# Fitting a helical minibinder to a pentapeptide repeat protein

How can a helix grip a surface where positive and negative charges lie among small polar groups and scattered hydrophobic side chains? Burying a polar group costs it its water, so a binder must offer something in return. That is the problem posed by this loop-lined site on a pentapeptide repeat-containing protein from Cyanophyceae.

Target sequence: MSVVSSFFSSSGWILAAASMMVVGCSNTPTSSNATDAIAQAQAGECLDCDLPGADLAGQNLKAAKLNRSDLSNAKLAGTDLSNALMDSVDLQNADLSNANLTQTALTSANLTGANLKGADLSGAYLRAANLSGTDFTDANLTGANLVSTNLEEAVLDGATLEGAILPAGFVAP

Starting binder, 81 residues: SLIEKRANLLSRLFNRIAQSAQIAIEKGNIEAAEKYLDDLADIIEDAEENIPGGFSPEEKEMMKGRFEELLKAYEEKKAAQ

This is the structural model for those sequences.
Amino acid sequence: MSVVSSFFSSSGWILAAASMMVVGCSNTPTSSNATDAIAQAQAGECLDCDLPGADLAGQNLKAAKLNRSDLSNAKLAGTDLSNALMDSVDLQNADLSNANLTQTALTSANLTGANLKGADLSGAYLRAANLSGTDFTDANLTGANLVSTNLEEAVLDGATLEGAILPAGFVAP
Amino acid sequence: SLIEKRANLLSRLFNRIAQSAQIAIEKGNIEAAEKYLDDLADIIEDAEENIPGGFSPEEKEMMKGRFEELLKAYEEKKAAQ
Repeated sequence: MSVVSSFFSSSGWILAAASMMVVGCSNTPTSSNATDAIAQAQAGECLDCDLPGADLAGQNLKAAKLNRSDLSNAKLAGTDLSNALMDSVDLQNADLSNANLTQTALTSANLTGANLKGADLSGAYLRAANLSGTDFTDANLTGANLVSTNLEEAVLDGATLEGAILPAGFVAP
Repeated sequence: SLIEKRANLLSRLFNRIAQSAQIAIEKGNIEAAEKYLDDLADIIEDAEENIPGGFSPEEKEMMKGRFEELLKAYEEKKAAQ
């Protein structure tokens, strides 16, 4: 049964439930095209791409359009993803340590278990992202939008939250 | 300015998600369309409440108009299924 029972309210906005759907790859399965997907990501546009475990560490992916892609378990340490559009990406257990995620759109992204130690997420749009077990140790979240996230389930030791828009009821450490 | 950067990001994001919503509606993918419409509503809420001065009243009305257009198309497609 779908959880989309609360679709829209014109007043008194109802929190939309995060819904995981297998609609990625709806156009073309990408089973044997991992090298092409990496090349597309490096070229700056890879929508609905199948990139699990991809090694993109240290790459320049500034302003890349990676919307709805599977980057679960990806190696993204030190990668420049500033200004990227990554809405609804799967980054479960990805290594984003020391990545540049400034001004990156990550709305509804799955960051469960992701390593963001030392990452720069200043000004990032993380609304409705899943942050269960996400490690933000020493990360910069200055000015980030964290509305409707489960930020309390993340590790925030040494993280900077100045100017961030926090989820309702969050108590900063 | 930070307000200008936030508004620029949300504008780019809104346009991308609106395109995704339109495609999902045209293909009859109702569940994906509903998710994208929820995301657009969230961006409009943030534009109104969390980025003061980042969008002109005219820009806000344009986003709302686009959202209402997509919502109407979604409702028509859903009713036909």

All structures and changes in binding here are computed, and none has been checked by experiment. The binder meets the site with helices 1 and 2. Each mutant is built on and compared with the current lead, initially the starting binder. Target residues are always marked as such; all others are the binder's.

## Helix 2 and its neighbours

Problem: Predict the effect of E34G with D42V on complex formation.

Solution: Complex formation is predicted to be strongly disfavoured, and the lead stays. On helix 2, Glu34 has no lasting target contact, while Asp42 forms a salt bridge and a backbone hydrogen bond with target Arg127. The mutant cannot be placed reliably on the target, so its contacts are unknown and neither mutation can be singled out.

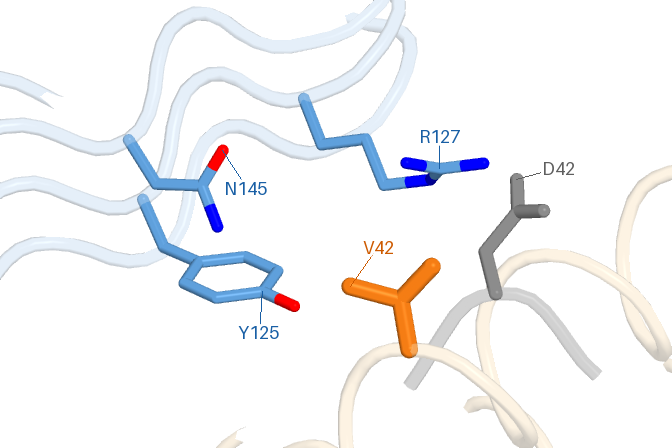
D42V near target Tyr125, Arg127 and Asn145, with the old side chain gray, the new one orange and target residues blue. Throughout, dashed lines are the polar contacts of just the one model drawn; a bond that most other predictions lack is treated as absent in the text.

Problem: Do I17V and D46N together strengthen or weaken the complex?

Solution: They greatly weaken the modelled complex and are dropped. Again no trustworthy pose emerges. Ile17 on helix 1 rests against target Asp87. Asp46 on helix 2 hydrogen-bonds to target Tyr125 and Asn145 and pairs with target Arg127. Neutralising so well connected a carboxylate is a plausible cause, though shortening Ile17 may contribute.

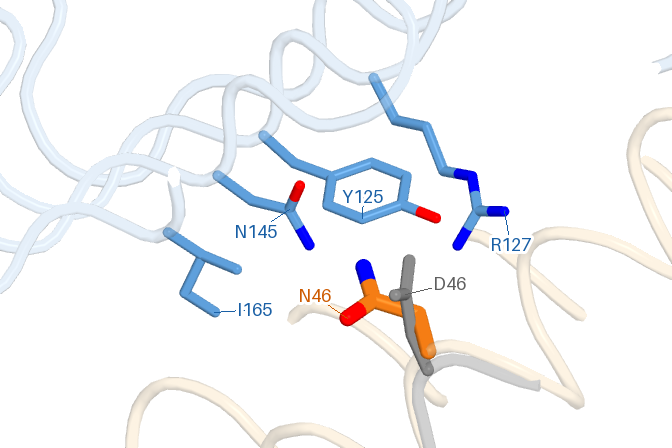
D46N, laid onto the earlier design's pose, with target Tyr125, Arg127 and Asn145.

## The flanks of the site

Problem: Does the R16E, N50Y mutant bind more tightly than the current lead?

Solution: Yes, it is predicted to bind more tightly, and it becomes the lead. Arg16 on helix 1 puts a positive charge beside target Lys65; Glu16 makes a salt bridge there and still touches target Leu85. On helix 2, Asn50 reaches only target Ile165, whereas the Tyr50 ring also covers target Val147. Both changes make chemical sense, and either may account for the gain. The binder also shifts, losing some packing, including that of Ile43 on target Tyr125.

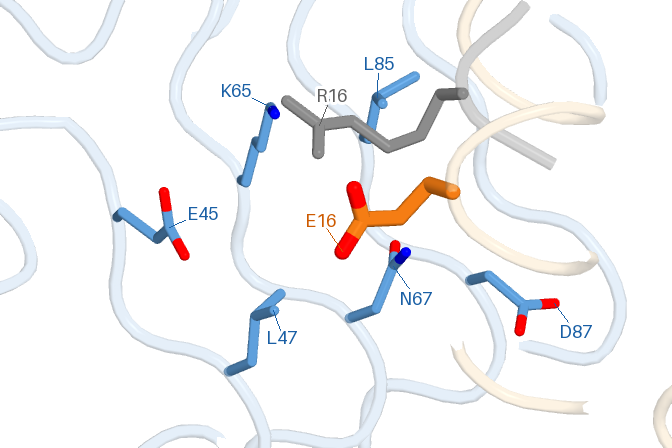
R16E with target Lys65, Asn67, Leu85 and Asp87.

Problem: Classify binding after L2M with Y36R as increased, decreased or unchanged.

Solution: Predicted binding increases, and both mutations are carried forward. Leu2, at the start of helix 1, has no regular contact, and Met2 only grazes target Gln103. Arg36 on helix 2 keeps the tyrosine's packing against target Arg68 but swaps a hydrogen bond for a like charge, which hardly explains a gain. The benefit may come from the accompanying shift in pose: Ile43 returns to target Tyr125, Glu45 pairs with target Arg127, and the hydrogen bond from Lys35 moves from target Ser88 to target Ser108.

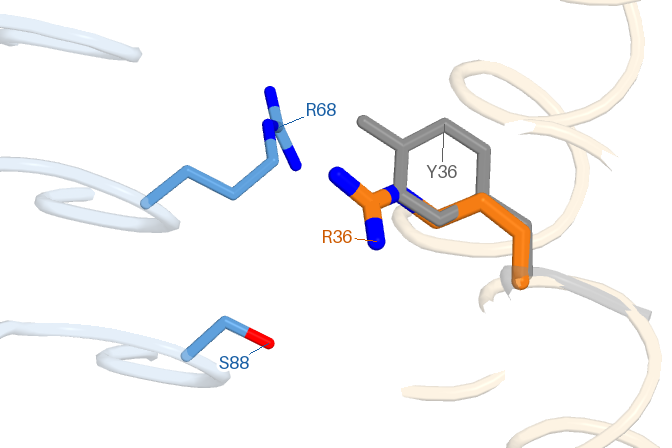
Y36R with target Arg68 and Ser88.

Problem: What does E45P do to complex formation?

Solution: Complex formation is predicted to be disfavoured, so Glu45 stays. Its salt bridge to target Arg127 disappears, proline makes no lasting contact, and the pose moves. Proline also lacks the backbone NH that a helix needs, so distortion of helix 2 may add to the loss.

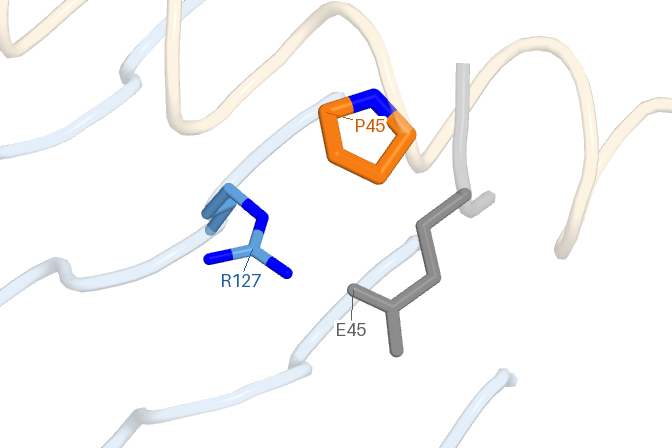
E45P with target Arg127.

Problem: Does M2S strengthen or weaken the complex?

Solution: It is predicted to do neither, and Met2 remains. Serine gives up only a glancing contact with target Gln103. Position 2 appears to matter little, which hints that Y36R drove the earlier gain.

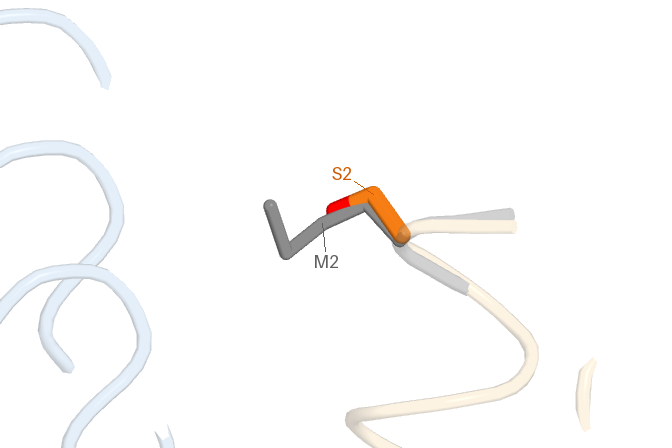
M2S, with the old binder laid onto the new pose and no target residue near enough to draw.

Problem: Does the R12E, Y50R mutant bind more tightly than the current lead?

Solution: No, predicted binding is much weaker, and the lead holds. Glu12 on helix 1 still touches target Leu85 but cannot donate the hydrogen bond that Arg12 gives to the backbone of target Asn83. Arg50 keeps target Ile165, loses target Val147 and brings a positive charge close to target Arg127. Either could be costly, and a new salt bridge from Arg36 to target Asp87 does not rescue the mutant.

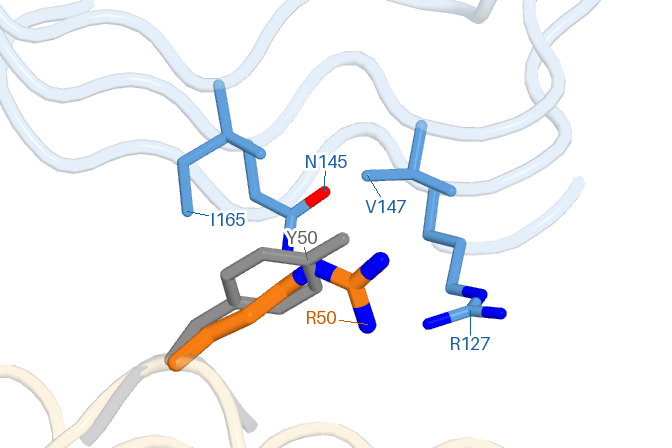
Y50R with target Arg127, Val147 and Ile165.

## Along helix 1

Problem: Predict the effect of L9I on complex formation.

Solution: Complex formation is predicted to be disfavoured, and Leu9 is kept. Leucine lies against target Gln103, Thr104 and Ala105. Isoleucine touches these plus target Asn83 and Leu85, with the binder in a shifted pose. Wider contact need not mean a better fit: branching next to the backbone may suit this spot, or the helix, less well.

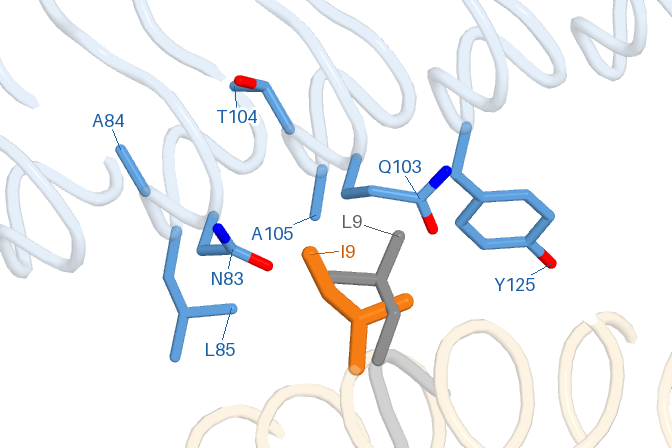
L9I with target Asn83, Leu85, Gln103, Thr104 and Ala105.

Problem: Do S20Y and R36Y together strengthen or weaken the complex?

Solution: They weaken it in the prediction, and neither is kept. Ser20 on helix 1 scarcely reaches target Arg68, while Tyr20 packs against and hydrogen-bonds to both target Asn67 and Arg68. Position 36 sheds its like charge but now only brushes target Arg68. These contacts do not explain the loss. The pose shifts and Lys35 returns to target Ser88, so the pair may partly undo the earlier repositioning.

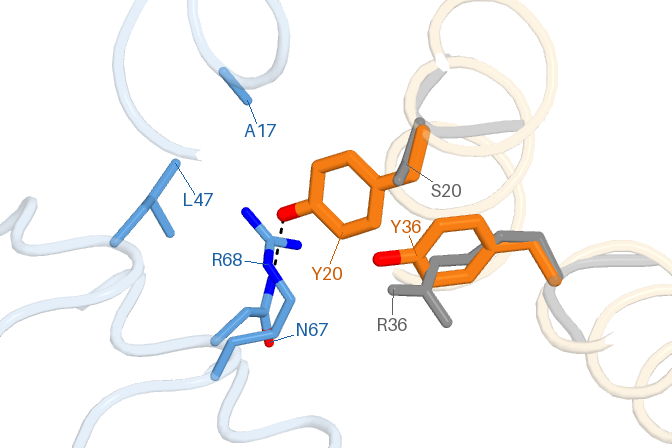
S20Y and R36Y, with the old binder laid onto the new pose, near target Asn67 and Arg68.

Problem: Does the R6E mutant bind more tightly than the current lead?

Solution: No, predicted binding is essentially unchanged, and Arg6 stays. Its hydrogen bond to the backbone of target Gly143 is lost, and Glu6 only skims target Gln103 and Gly143. Elsewhere, Asp39 gains a hydrogen bond to target Ser108. Either this compensates or the original bond is worth little.

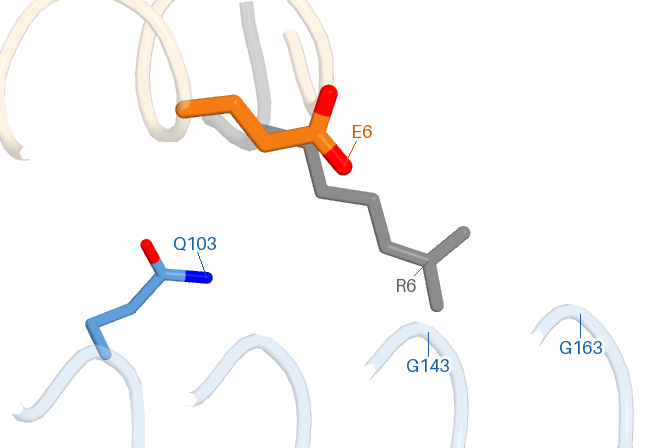
R6E with target Gln103, Gly143 and Gly163.

## Opposite target Arg127

Problem: Classify the effect of D42G on binding as increased, decreased or unchanged.

Solution: Predicted binding increases, and this mutant takes the lead. The salt bridge from Asp42 to target Arg127 is gone, and glycine makes only faint contact with target Tyr125 and Arg127. Leu9 loses target Thr104, but Asp39, a helical turn before the glycine, now packs against target Thr107 and hydrogen-bonds to target Ser108. Removing the side chain may let helix 2 settle better, while Glu45 and Asp46 still satisfy the target's arginine.

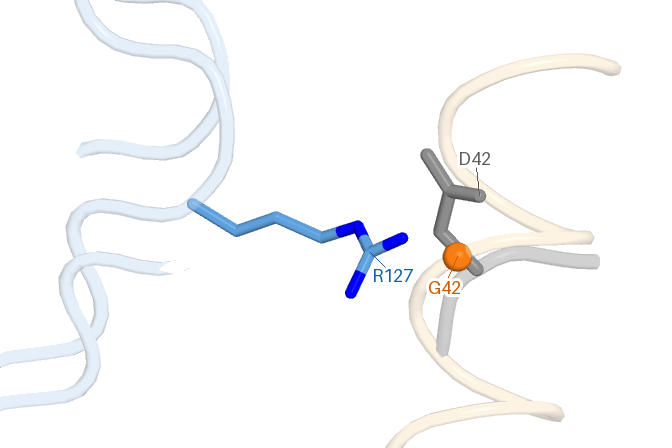
D42G with target Arg127.

Problem: How does G42M affect complex formation?

Solution: Complex formation is predicted to be disfavoured, so Gly42 remains. Methionine packs against target Arg127, but Asp39 loses target Thr107, and Glu16 trades its salt bridge with target Lys65 for one with target Arg68. Bulk here may disturb how the binder sits. That would fit glycine outperforming aspartate, and also the poor result of the pair containing valine.

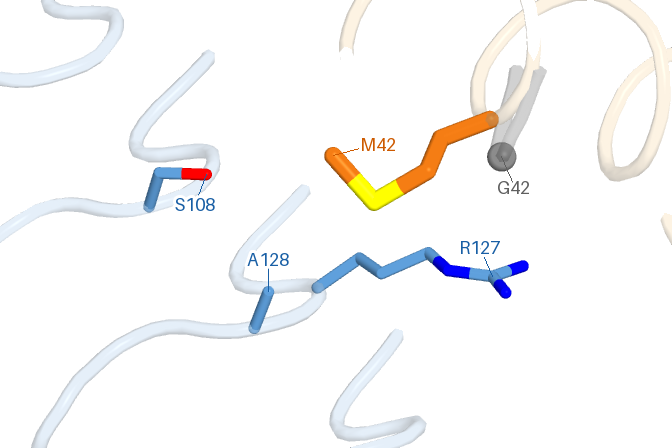
G42M with target Ser108, Arg127 and Ala128.

## Helix 1 and the binder's periphery

Problem: Does E16L strengthen or weaken the complex?

Solution: It weakens the modelled complex, and Glu16 is retained. Leucine touches target Lys65 and Asn67 but loses target Leu85 and cannot form the salt bridge to the lysine. This single mutation suggests that negative charge matters here, consistent with the gain when R16E was introduced.

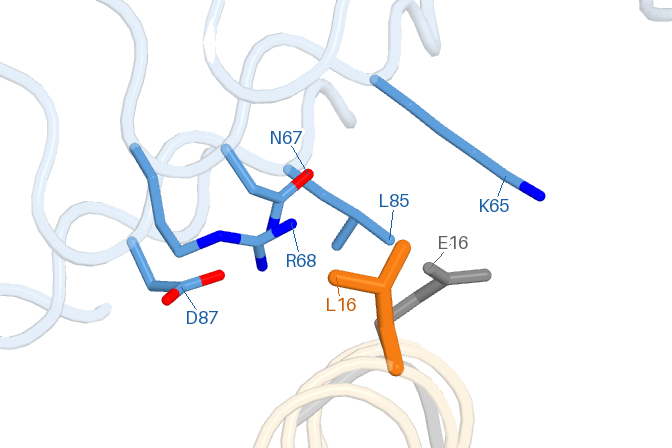
E16L with target Lys65, Asn67 and Leu85.

Problem: Does the I23K, P57D mutant bind more tightly than the current lead?

Solution: No, predicted binding is about the same, and the lead is unchanged. Neither position 23 on helix 1 nor position 57 on helix 3 holds a target contact before or after, which probably explains why the new charges matter so little.

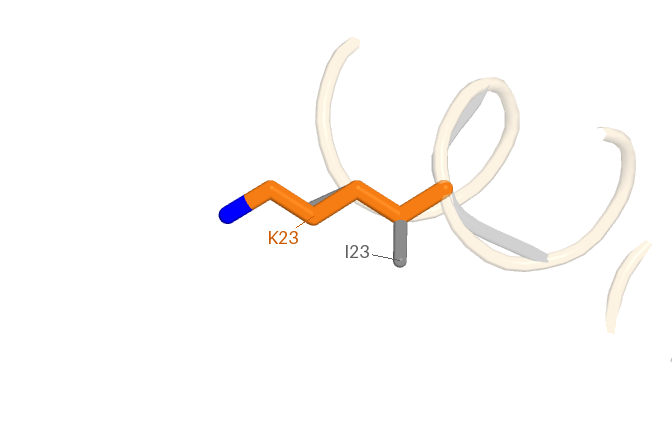
I23K, with the old binder laid onto the new pose and no target residue within drawing range.

Problem: Classify the effect of I17L on binding as increased, decreased or unchanged.

Solution: Predicted binding is essentially unchanged, and Ile17 stays. Leucine touches target Asp87 more lightly than isoleucine does, and Leu13 loses target Leu85. The position seems to tolerate a reshaped hydrophobic side chain of equal size.

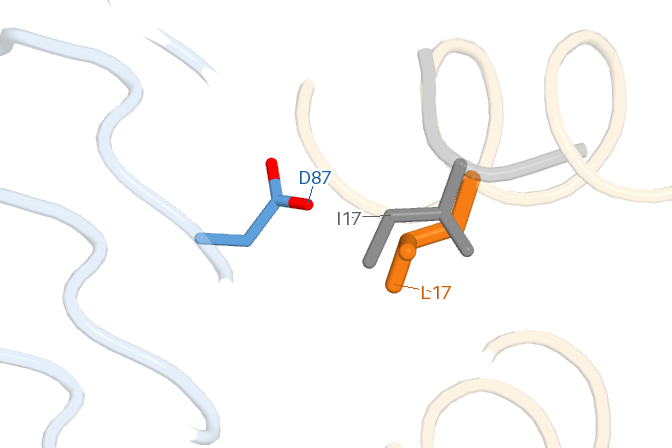
I17L with target Asp87.

Problem: Predict the effect of L9S with I17Q on complex formation.

Solution: Complex formation is predicted to be strongly disfavoured, and both are discarded. Ser9 loses leucine's packing on target Ala105 and hardly reaches target Gln103. Gln17 keeps contact with target Asp87 and adds a hydrogen bond, but the pose shifts and Leu13 loses that same residue. Given the result with L9I, poor filling at position 9 is a likely cause, although the two mutations are not separated.

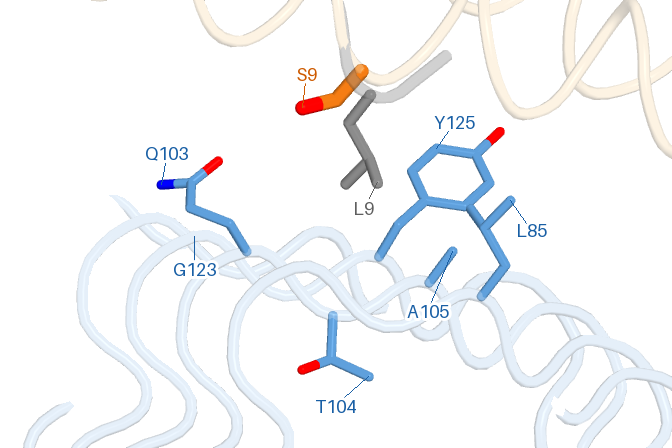
L9S with target Gln103, Thr104 and Ala105.

## What the target wants

The best design carries L2M, R16E, Y36R, D42G and N50Y. It is predicted to bind far better than the starting binder, with a confidently modelled interface.

Final binder: SMIEKRANLLSRLFNEIAQSAQIAIEKGNIEAAEKRLDDLAGIIEDAEEYIPGGFSPEEKEMMKGRFEELLKAYEEKKAAQ

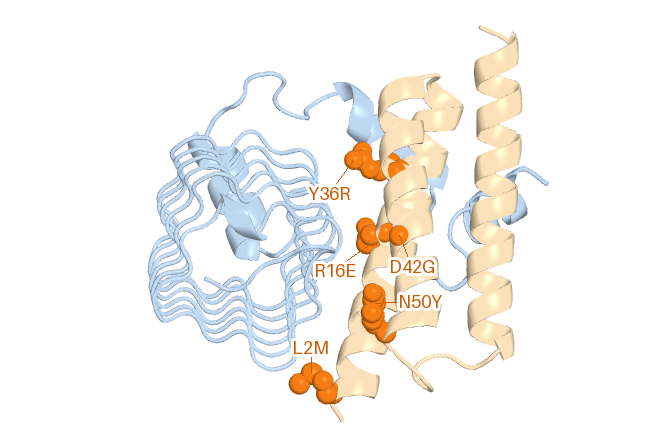
The final complex, with the target pale blue, the binder pale orange and side chains that differ from the start as orange spheres.

The predictions favour a hydrophobic centre bordered by well-placed charges. Leu9 covers target Gln103 and Ala105, and leucine is preferred to isoleucine there. Leu10, Leu13 and Ile43, none of them mutated, gather on target Tyr125. Around this centre, the models favour carboxylates: Glu16 for target Lys65, Glu45 and Asp46 for target Arg127, and Asp39 for target Ser108. Position 42 does best with no side chain.

Evidence from paired mutations is less certain. It supports Asp46, a hydrogen-bond donor at position 12 for the backbone of target Asn83, an aromatic ring at 50 over target Val147 and Ile165, and arginine at 36 despite the nearby target Arg68. Positions 2, 6, 23 and 57 appear tolerant, and 17 accepts isoleucine or leucine.

The predictions argue against proline at 45, bulk at 42, leucine at 16 and, more tentatively, a small polar residue at 9 or positive charge at 50. An added contact is worth having only if the rest of the binder stays well seated.